Side chains at the interface of an antibody and a clostridial nucleotidyltransferase domain

The starting design was an antibody Fv, a pair of heavy and light variable domains, set against a helical surface and an adjoining loop of a nucleotidyltransferase domain-containing protein from Clostridia. Nothing was measured: all structures and outcomes here came from a structure prediction model. Residues are numbered sequentially along each chain.

Target: MSLNNLDLNDSQRKALYQLKKRINNKYSIVETLVFGSVARNEAEIGSDLDVLVLTNKGMSHKEKHEIYALVTEVNLEYNTNLSVLIVDKVGWESGLYSVLPIKDEIKRDGVRF

Starting design: VH: QVQLVQSGAEVKKPGASVKVSCKASGYTFTSYEIHWVRQAPGQGLEYMGWIRPYNGDTNYAQKFQGRVTMTRDTSISTVYMEVRRLRSDDTAVYYCATPDGDTDVWGQGTLVTVSS VL: DIVMTQSPSSLSASVGDRVTITCRASQNINNDLHWYQHEPGKAPKLLIYAASFLAGGVTSRFSGSGSGTDFTLTISTLQPEDFATYYCLQGFSQIYTFGGGTKVDIK

Predicted structure:
Amino acid sequence: MSLNNLDLNDSQRKALYQLKKRINNKYSIVETLVFGSVARNEAEIGSDLDVLVLTNKGMSHKEKHEIYALVTEVNLEYNTNLSVLIVDKVGWESGLYSVLPIKDEIKRDGVRF
Amino acid sequence: QVQLVQSGAEVKKPGASVKVSCKASGYTFTSYEIHWVRQAPGQGLEYMGWIRPYNGDTNYAQKFQGRVTMTRDTSISTVYMEVRRLRSDDTAVYYCATPDGDTDVWGQGTLVTVSS
Amino acid sequence: DIVMTQSPSSLSASVGDRVTITCRASQNINNDLHWYQHEPGKAPKLLIYAASFLAGGVTSRFSGSGSGTDFTLTISTLQPEDFATYYCLQGFSQIYTFGGGTKVDIK
């Protein structure tokens, strides 16, 4: 499955690419995935575009807020509603998320980009 | 307006080193990677590597491992690219580049001529 | 390293022609493929980023398509200023790689 299979407009596609690159300019990213209603092709008008950002190392509260600031900048620039979940690979594999339904949802429906 | 301004042309002998500077302005220097690309006369574009000014992380193309060093000085928003043990086939125009939204910005290029 | 194979290495065309250039990656690079125009004596100019998005300030005669391993740059109606060398660049891996280039000459 690729982004080409999702119902995304050009602004959303640009926003996803730009977000990934701007975060990766500072931090190492393992993966980025679209999940939620957009990944299921069930999104309605005004739905968030949910993005998982998996990082190589744990992120401090300050570093996460820098990423949220990048999300805000991209959303303003491209008129989109990106919403991000930021986790490091270790926390994703063995931490809080290892037993939660959202991990199963993303594994099932997530679209890498 | 994002700008990258490179140091001037250099003439070097084989075996010497060259250090090219790239000064950034018009944006937050630590927010974007700086990439280095060269083109030898009559040849295609060749990717050399990148530096993250944020933390000094670097990565070099295999061909340049061991001969190239990239560094930065965040106090003057400048990156440096050094090629050691120069050979005649290192004669090229060297470019720095950085992303800028829906485009990118390139330095003006620095000609390095290596001749005996 | 990811190898980028461009085709053709050169071509001759006339003003008004439709020109198509291809680039093949040695592995899946998703959409992280970019197209550059290069004239001697100038810095390269970004035309297309992320396979299909027109870079800022670039004429809509240029378009890109493809994903995965096979990518295409199209010039819909060749103009005199379009005679240059074109390069693809993959930005997917830790170390980027250019294709070998395609020189577009006047027929």

Light H34, Y49 and A50 gathered around target Y17, and light F53 lay against target R13 and K14. Target K21 formed a salt bridge with light D32 and a hydrogen bond with the backbone of light G91. Heavy E33, R52 and Y54 covered the target stretch from N24 to S28. In CDR-H3, the third heavy-chain binding loop, D102 and the backbone of G101 hydrogen-bonded to target Q18. This design served as the initial running best.

Given light Y49D and light F53A together, the model expected greatly diminished binding. The framework tyrosine had rested on target Y17, and the CDR-L2 phenylalanine on target R13 and K14. The variant could not be placed reliably on the target. Removing the rings probably cost buried surface, though the two effects could not be separated.

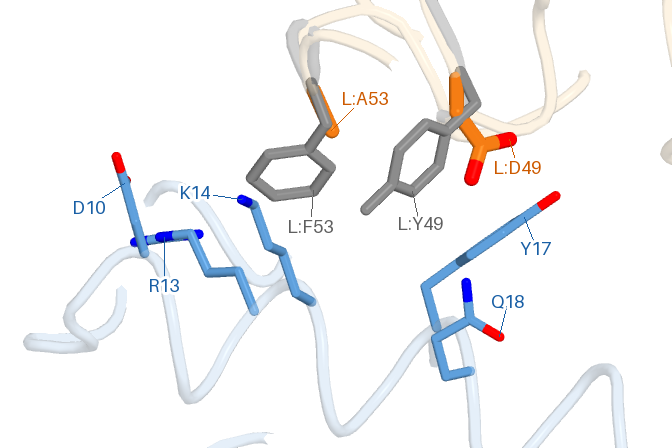
Light Y49D and F53A overlaid on the earlier pose near target R13, K14 and Y17, with old side chains gray, new ones orange and target residues blue. Dashes in these pictures mark polar contacts in a single prediction; the discussion ignores those that don't recur across predictions.

Per the model, binding after light F53H alone moved sharply downward relative to the running best. No dependable pose emerged. Histidine is aromatic but smaller and more polar than phenylalanine, so it may have been a poorer cover for the hydrocarbon stems of target R13 and K14.

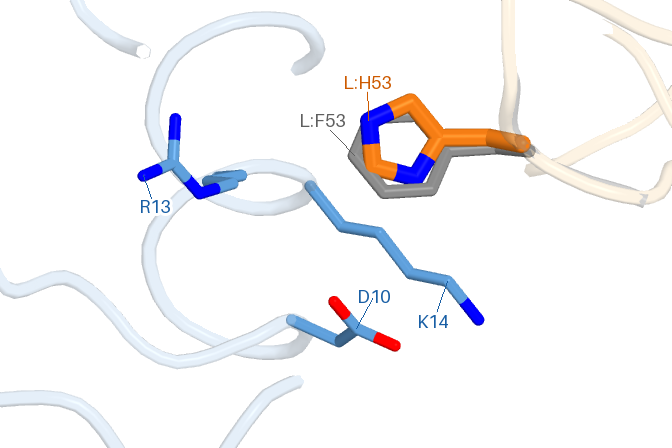
Light F53H overlaid on the earlier pose, beside target D10, R13 and K14.

Heavy D102N made predicted binding much weaker. The aspartate had hydrogen-bonded to target Q18 and Y78, whereas the asparagine variant had no trustworthy placement. Asparagine is similar in size and can also form hydrogen bonds, so those contacts alone did not explain so large a loss.

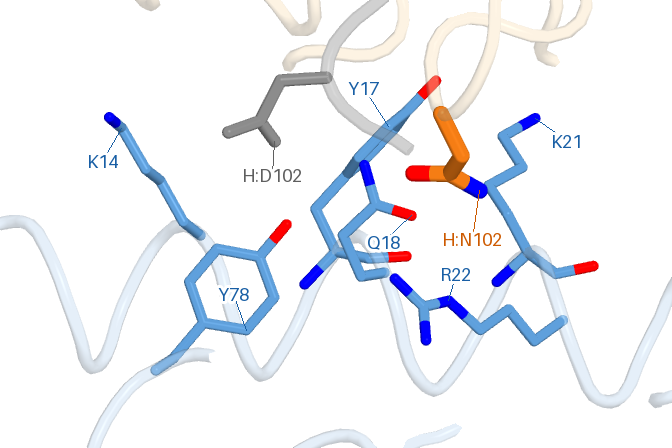
Heavy D102N overlaid on the earlier pose, near target Q18, R22 and Y78.

Heavy R52P was evaluated next, and the result was a far looser predicted binder than the running best. This CDR-H2 arginine had lain against target N25 and hydrogen-bonded to target S28 and the backbone of N24. Proline offers neither that reach nor those donors, and it constrains the backbone, any of which could explain why the model settled on no pose.

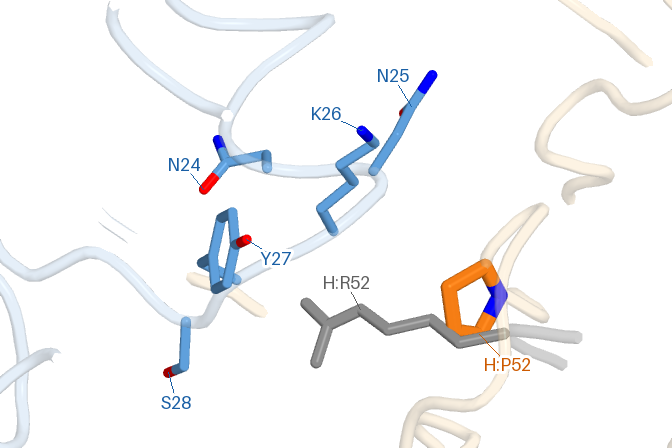
Heavy R52P beside the target stretch from N24 to S28.

With light D32E, the expected binding was greatly diminished. The CDR-L1 aspartate had paired with target K21, and the variant's position was uncertain. Glutamate keeps the charge but adds a methylene group, which suggested that this site was sensitive to side-chain length.

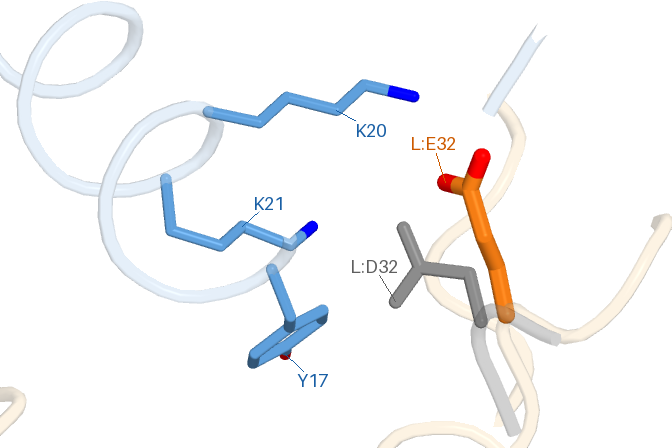
Light D32E overlaid on the earlier pose, near target Y17, K20 and K21.

After heavy T103L, modelled binding moved upward, and this variant became the running best. Neither residue at this CDR-H3 position touched the target consistently. Elsewhere, heavy Y54 gained packing and a hydrogen bond with target Y27, and heavy D100 came against target K21, while heavy G101 lost its backbone bond to target Q18. Leucine presumably acted indirectly, perhaps by changing how the loop sat.

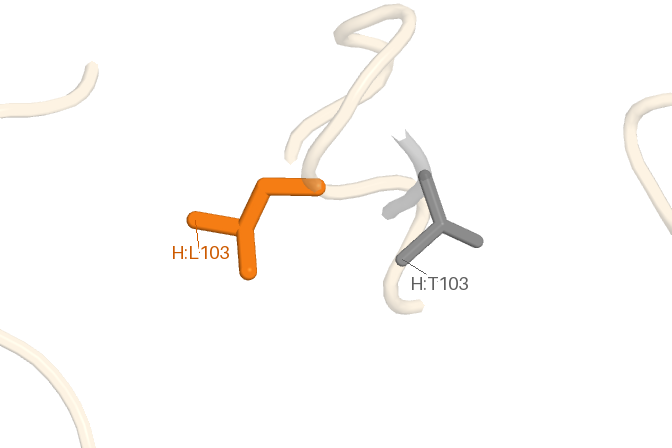
Heavy T103L, with no target residue near enough to be drawn.

Heavy R52H with heavy G101T made computed binding much weaker. The arginine had run along target N24 to S28, while the glycine had only grazed target Q18. No reliable complex was found. Histidine may have been too short to replace arginine, or threonine may have strained a turn suited to glycine.

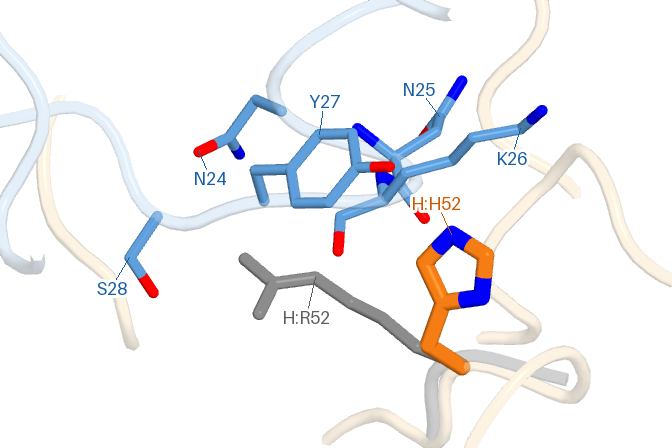
Heavy R52H overlaid on the earlier pose, along target N24 to S28.

The pair heavy Y32N and heavy Y54L gave a far looser predicted binder than the running best. Heavy Y32, in CDR-H1, had merely brushed target N25, but heavy Y54 had leaned on target K26 and Y27 and hydrogen-bonded to target Y27 and E66. Leucine cannot make such side-chain bonds, a plausible cause, although the variant's pose was unresolved and neither substitution was tested alone.

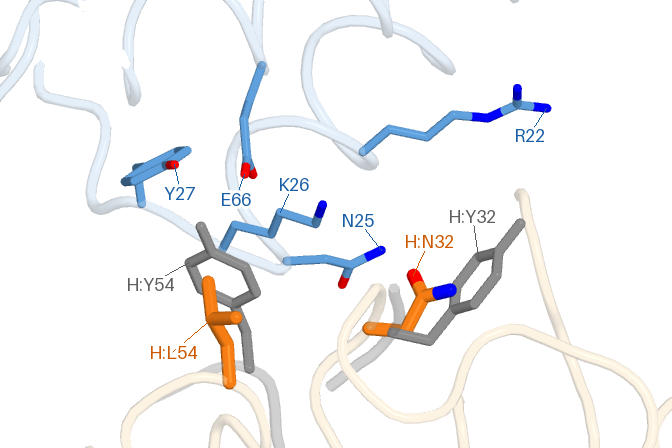
Heavy Y32N and Y54L overlaid on the earlier pose, near target N25, K26, Y27 and E66.

Given light H34R, the model expected much diminished binding. The CDR-L1 histidine had sat against target Y17, and the arginine variant found no convincing fit. A long, positive side chain may have crowded that tyrosine or been repelled by nearby target K21.

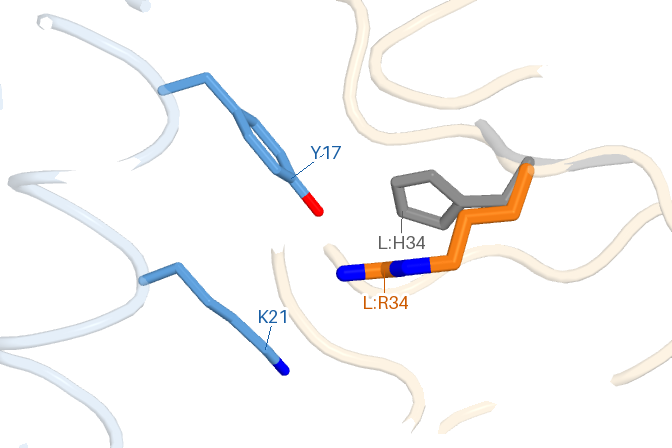
Light H34R overlaid on the earlier pose, beside target Y17 and K21.

Per the model, binding after heavy Y54K and light Y96D moved steeply downward. Heavy Y54 had engaged target K26, Y27 and E66, and light Y96, in CDR-L3, had hydrogen-bonded to target K21. On paper, the new charges complemented target E66 and K21, yet no credible pose resulted. Charge matching apparently could not make up for losing one or both rings.

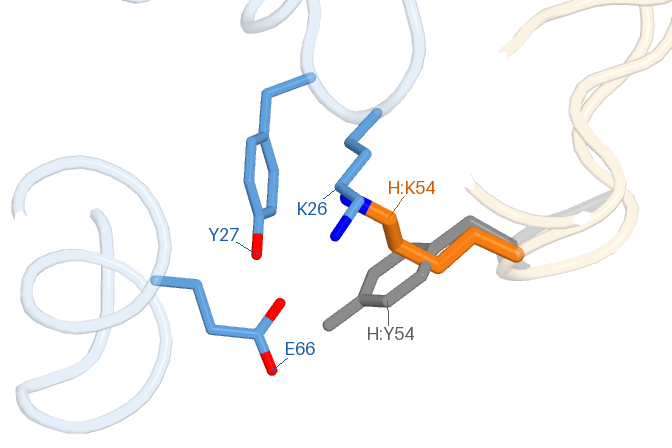
Heavy Y54K overlaid on the earlier pose, near target K26, Y27 and E66.

Heavy E33Q with heavy D100P made predicted binding much stronger, and both joined heavy T103L in the running best. The CDR-H1 glutamine kept the glutamate's packing and backbone bond with target N25 and added a hydrogen bond to the backbone of target N24. Heavy position 100 exchanged packing against target K21 for a backbone hydrogen bond to target Y17. Target K21 lost its bond to light Y96 but regained light D32 and the backbone of light G91 as partners. An amide can donate to a backbone carbonyl where a carboxylate cannot, and proline may have steadied CDR-H3, but the gain could be credited only to the pair.

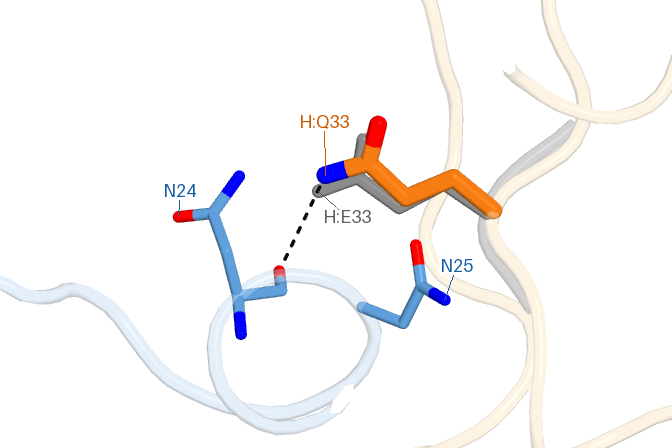
Heavy E33Q beside target N24 and N25.

Heavy D102G and light F53M were evaluated together, and the outcome was a far looser modelled binder. The aspartate had by now lain against target Q18 and formed a salt bridge with target R22, while the phenylalanine still covered target R13 and K14. The variant could not be positioned with confidence. Losing the ring was a reasonable suspect after light F53H, but glycine could also have loosened CDR-H3.

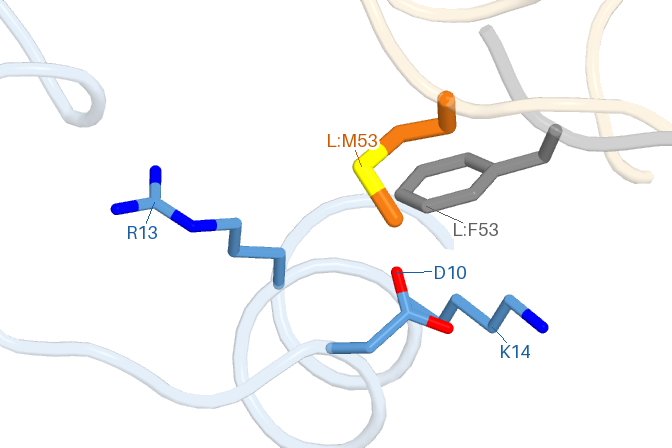
Light F53M beside target D10, R13 and K14.

Given heavy D102E, the model expected essentially unaltered binding, and the running best kept its aspartate. That residue had contacted target Q18 and R22, but it also sat near the like charge of target E77. Glutamate instead hydrogen-bonded to target N25, so the losses and gains may have roughly cancelled.

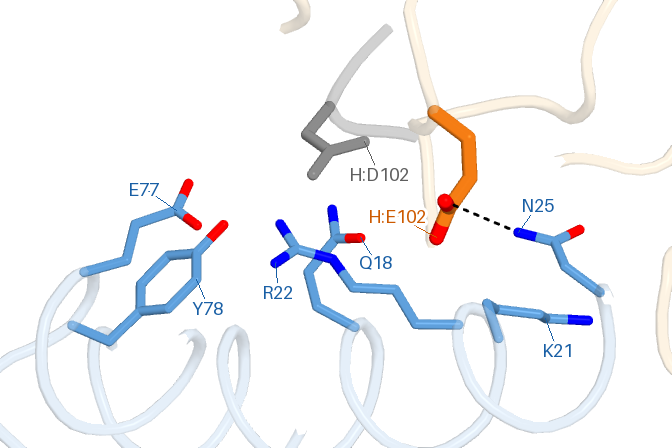
Heavy D102E among target Q18, R22, N25 and E77.

After heavy D102H, computed binding moved neither clearly up nor down, and the substitution was not kept. In place of the aspartate's contacts, histidine rested on target K21 and hydrogen-bonded to target N25, while heavy G101 recovered its backbone bond to target Q18. A negative charge therefore seemed dispensable here, at least in this background, leaving the earlier asparagine result unexplained.

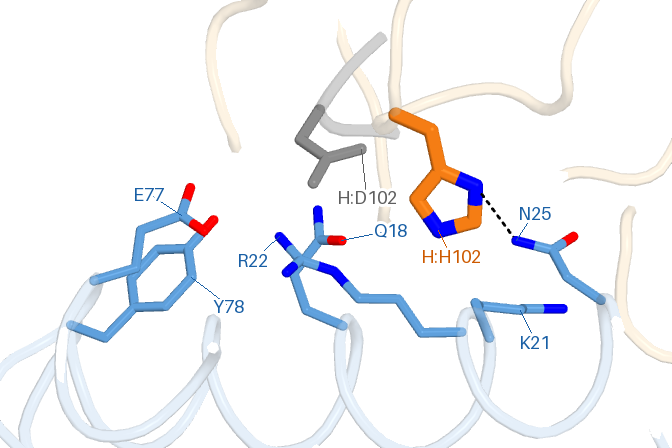
Heavy D102H among target Q18, K21, R22 and N25.

Heavy Y54D made predicted binding much weaker. Where tyrosine had engaged target K26, Y27 and E66, aspartate held no lasting contact. Heavy S31 and Q33 lost their hydrogen bonds to the target's N24 and N25 segment, despite new bonds from heavy R52 to the target backbone and from heavy G101 to target Q18. Aspartate was probably too short to fill the ring's place, and target E66 may have repelled it.

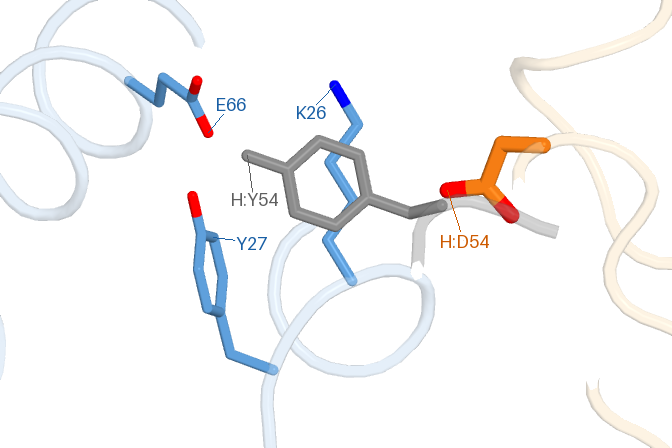
Heavy Y54D near target K26, Y27 and E66.

When heavy P99D was evaluated, the result was a tighter predicted binder, which became the running best. The CDR-H3 proline had only skimmed target N25, and aspartate was similarly marginal against target K21 and N25. Elsewhere, heavy Q33 shifted its hydrogen bond from the backbone of target N24 to the side chain, heavy G101 regained its bond to target Q18, and light F53 extended onto target D10. The benefit again looked indirect, possibly through a change in loop shape.

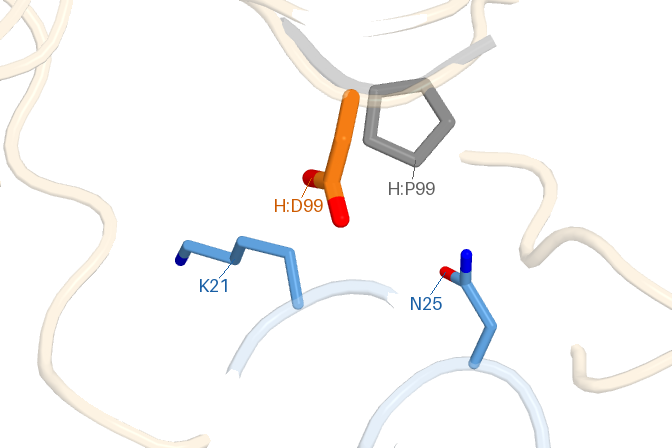
Heavy P99D near target K21 and N25.

The best design overall carried heavy E33Q, P99D, D100P and T103L with an unchanged light chain. Its interface was modelled with confidence, and its predicted binding was far stronger than that of the start.

Final design: VH: QVQLVQSGAEVKKPGASVKVSCKASGYTFTSYQIHWVRQAPGQGLEYMGWIRPYNGDTNYAQKFQGRVTMTRDTSISTVYMEVRRLRSDDTAVYYCATDPGDLDVWGQGTLVTVSS VL: DIVMTQSPSSLSASVGDRVTITCRASQNINNDLHWYQHEPGKAPKLLIYAASFLAGGVTSRFSGSGSGTDFTLTISTLQPEDFATYYCLQGFSQIYTFGGGTKVDIK

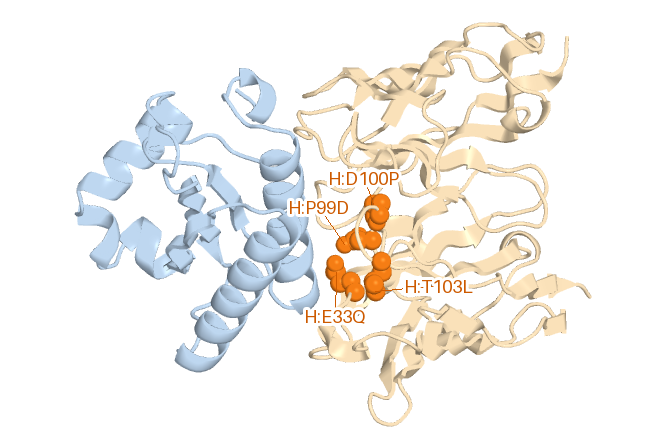
The whole final complex, with the target pale blue, the binder pale orange and side chains that differ from the start as orange spheres.

Along the target helix, the predictions favored ring side chains: light H34 and Y49, beside the small light A50, around target Y17, and light F53 over target D10, R13 and K14. Target K21 was best served by a short acid at light 32, supported by light Y96 and the backbone of light G91. From target N24 to S28, the favored set was a neutral amide at heavy 33, arginine at heavy 52 and tyrosine at heavy 54, which also reached target E66. The evidence for heavy 33 and 100 and for light 49 and 96 came only from paired substitutions.

In CDR-H3, the predictions favored heavy D99, P100 and L103, apparently more for loop shape than for side-chain contact, while heavy 102 accepted aspartate, glutamate or histidine in the background tested. They argued against asparagine at heavy 102 in the starting loop, a longer acid at light 32, arginine at light 34, and replacing heavy R52 or the interface rings with the smaller, more flexible or charged side chains tried here.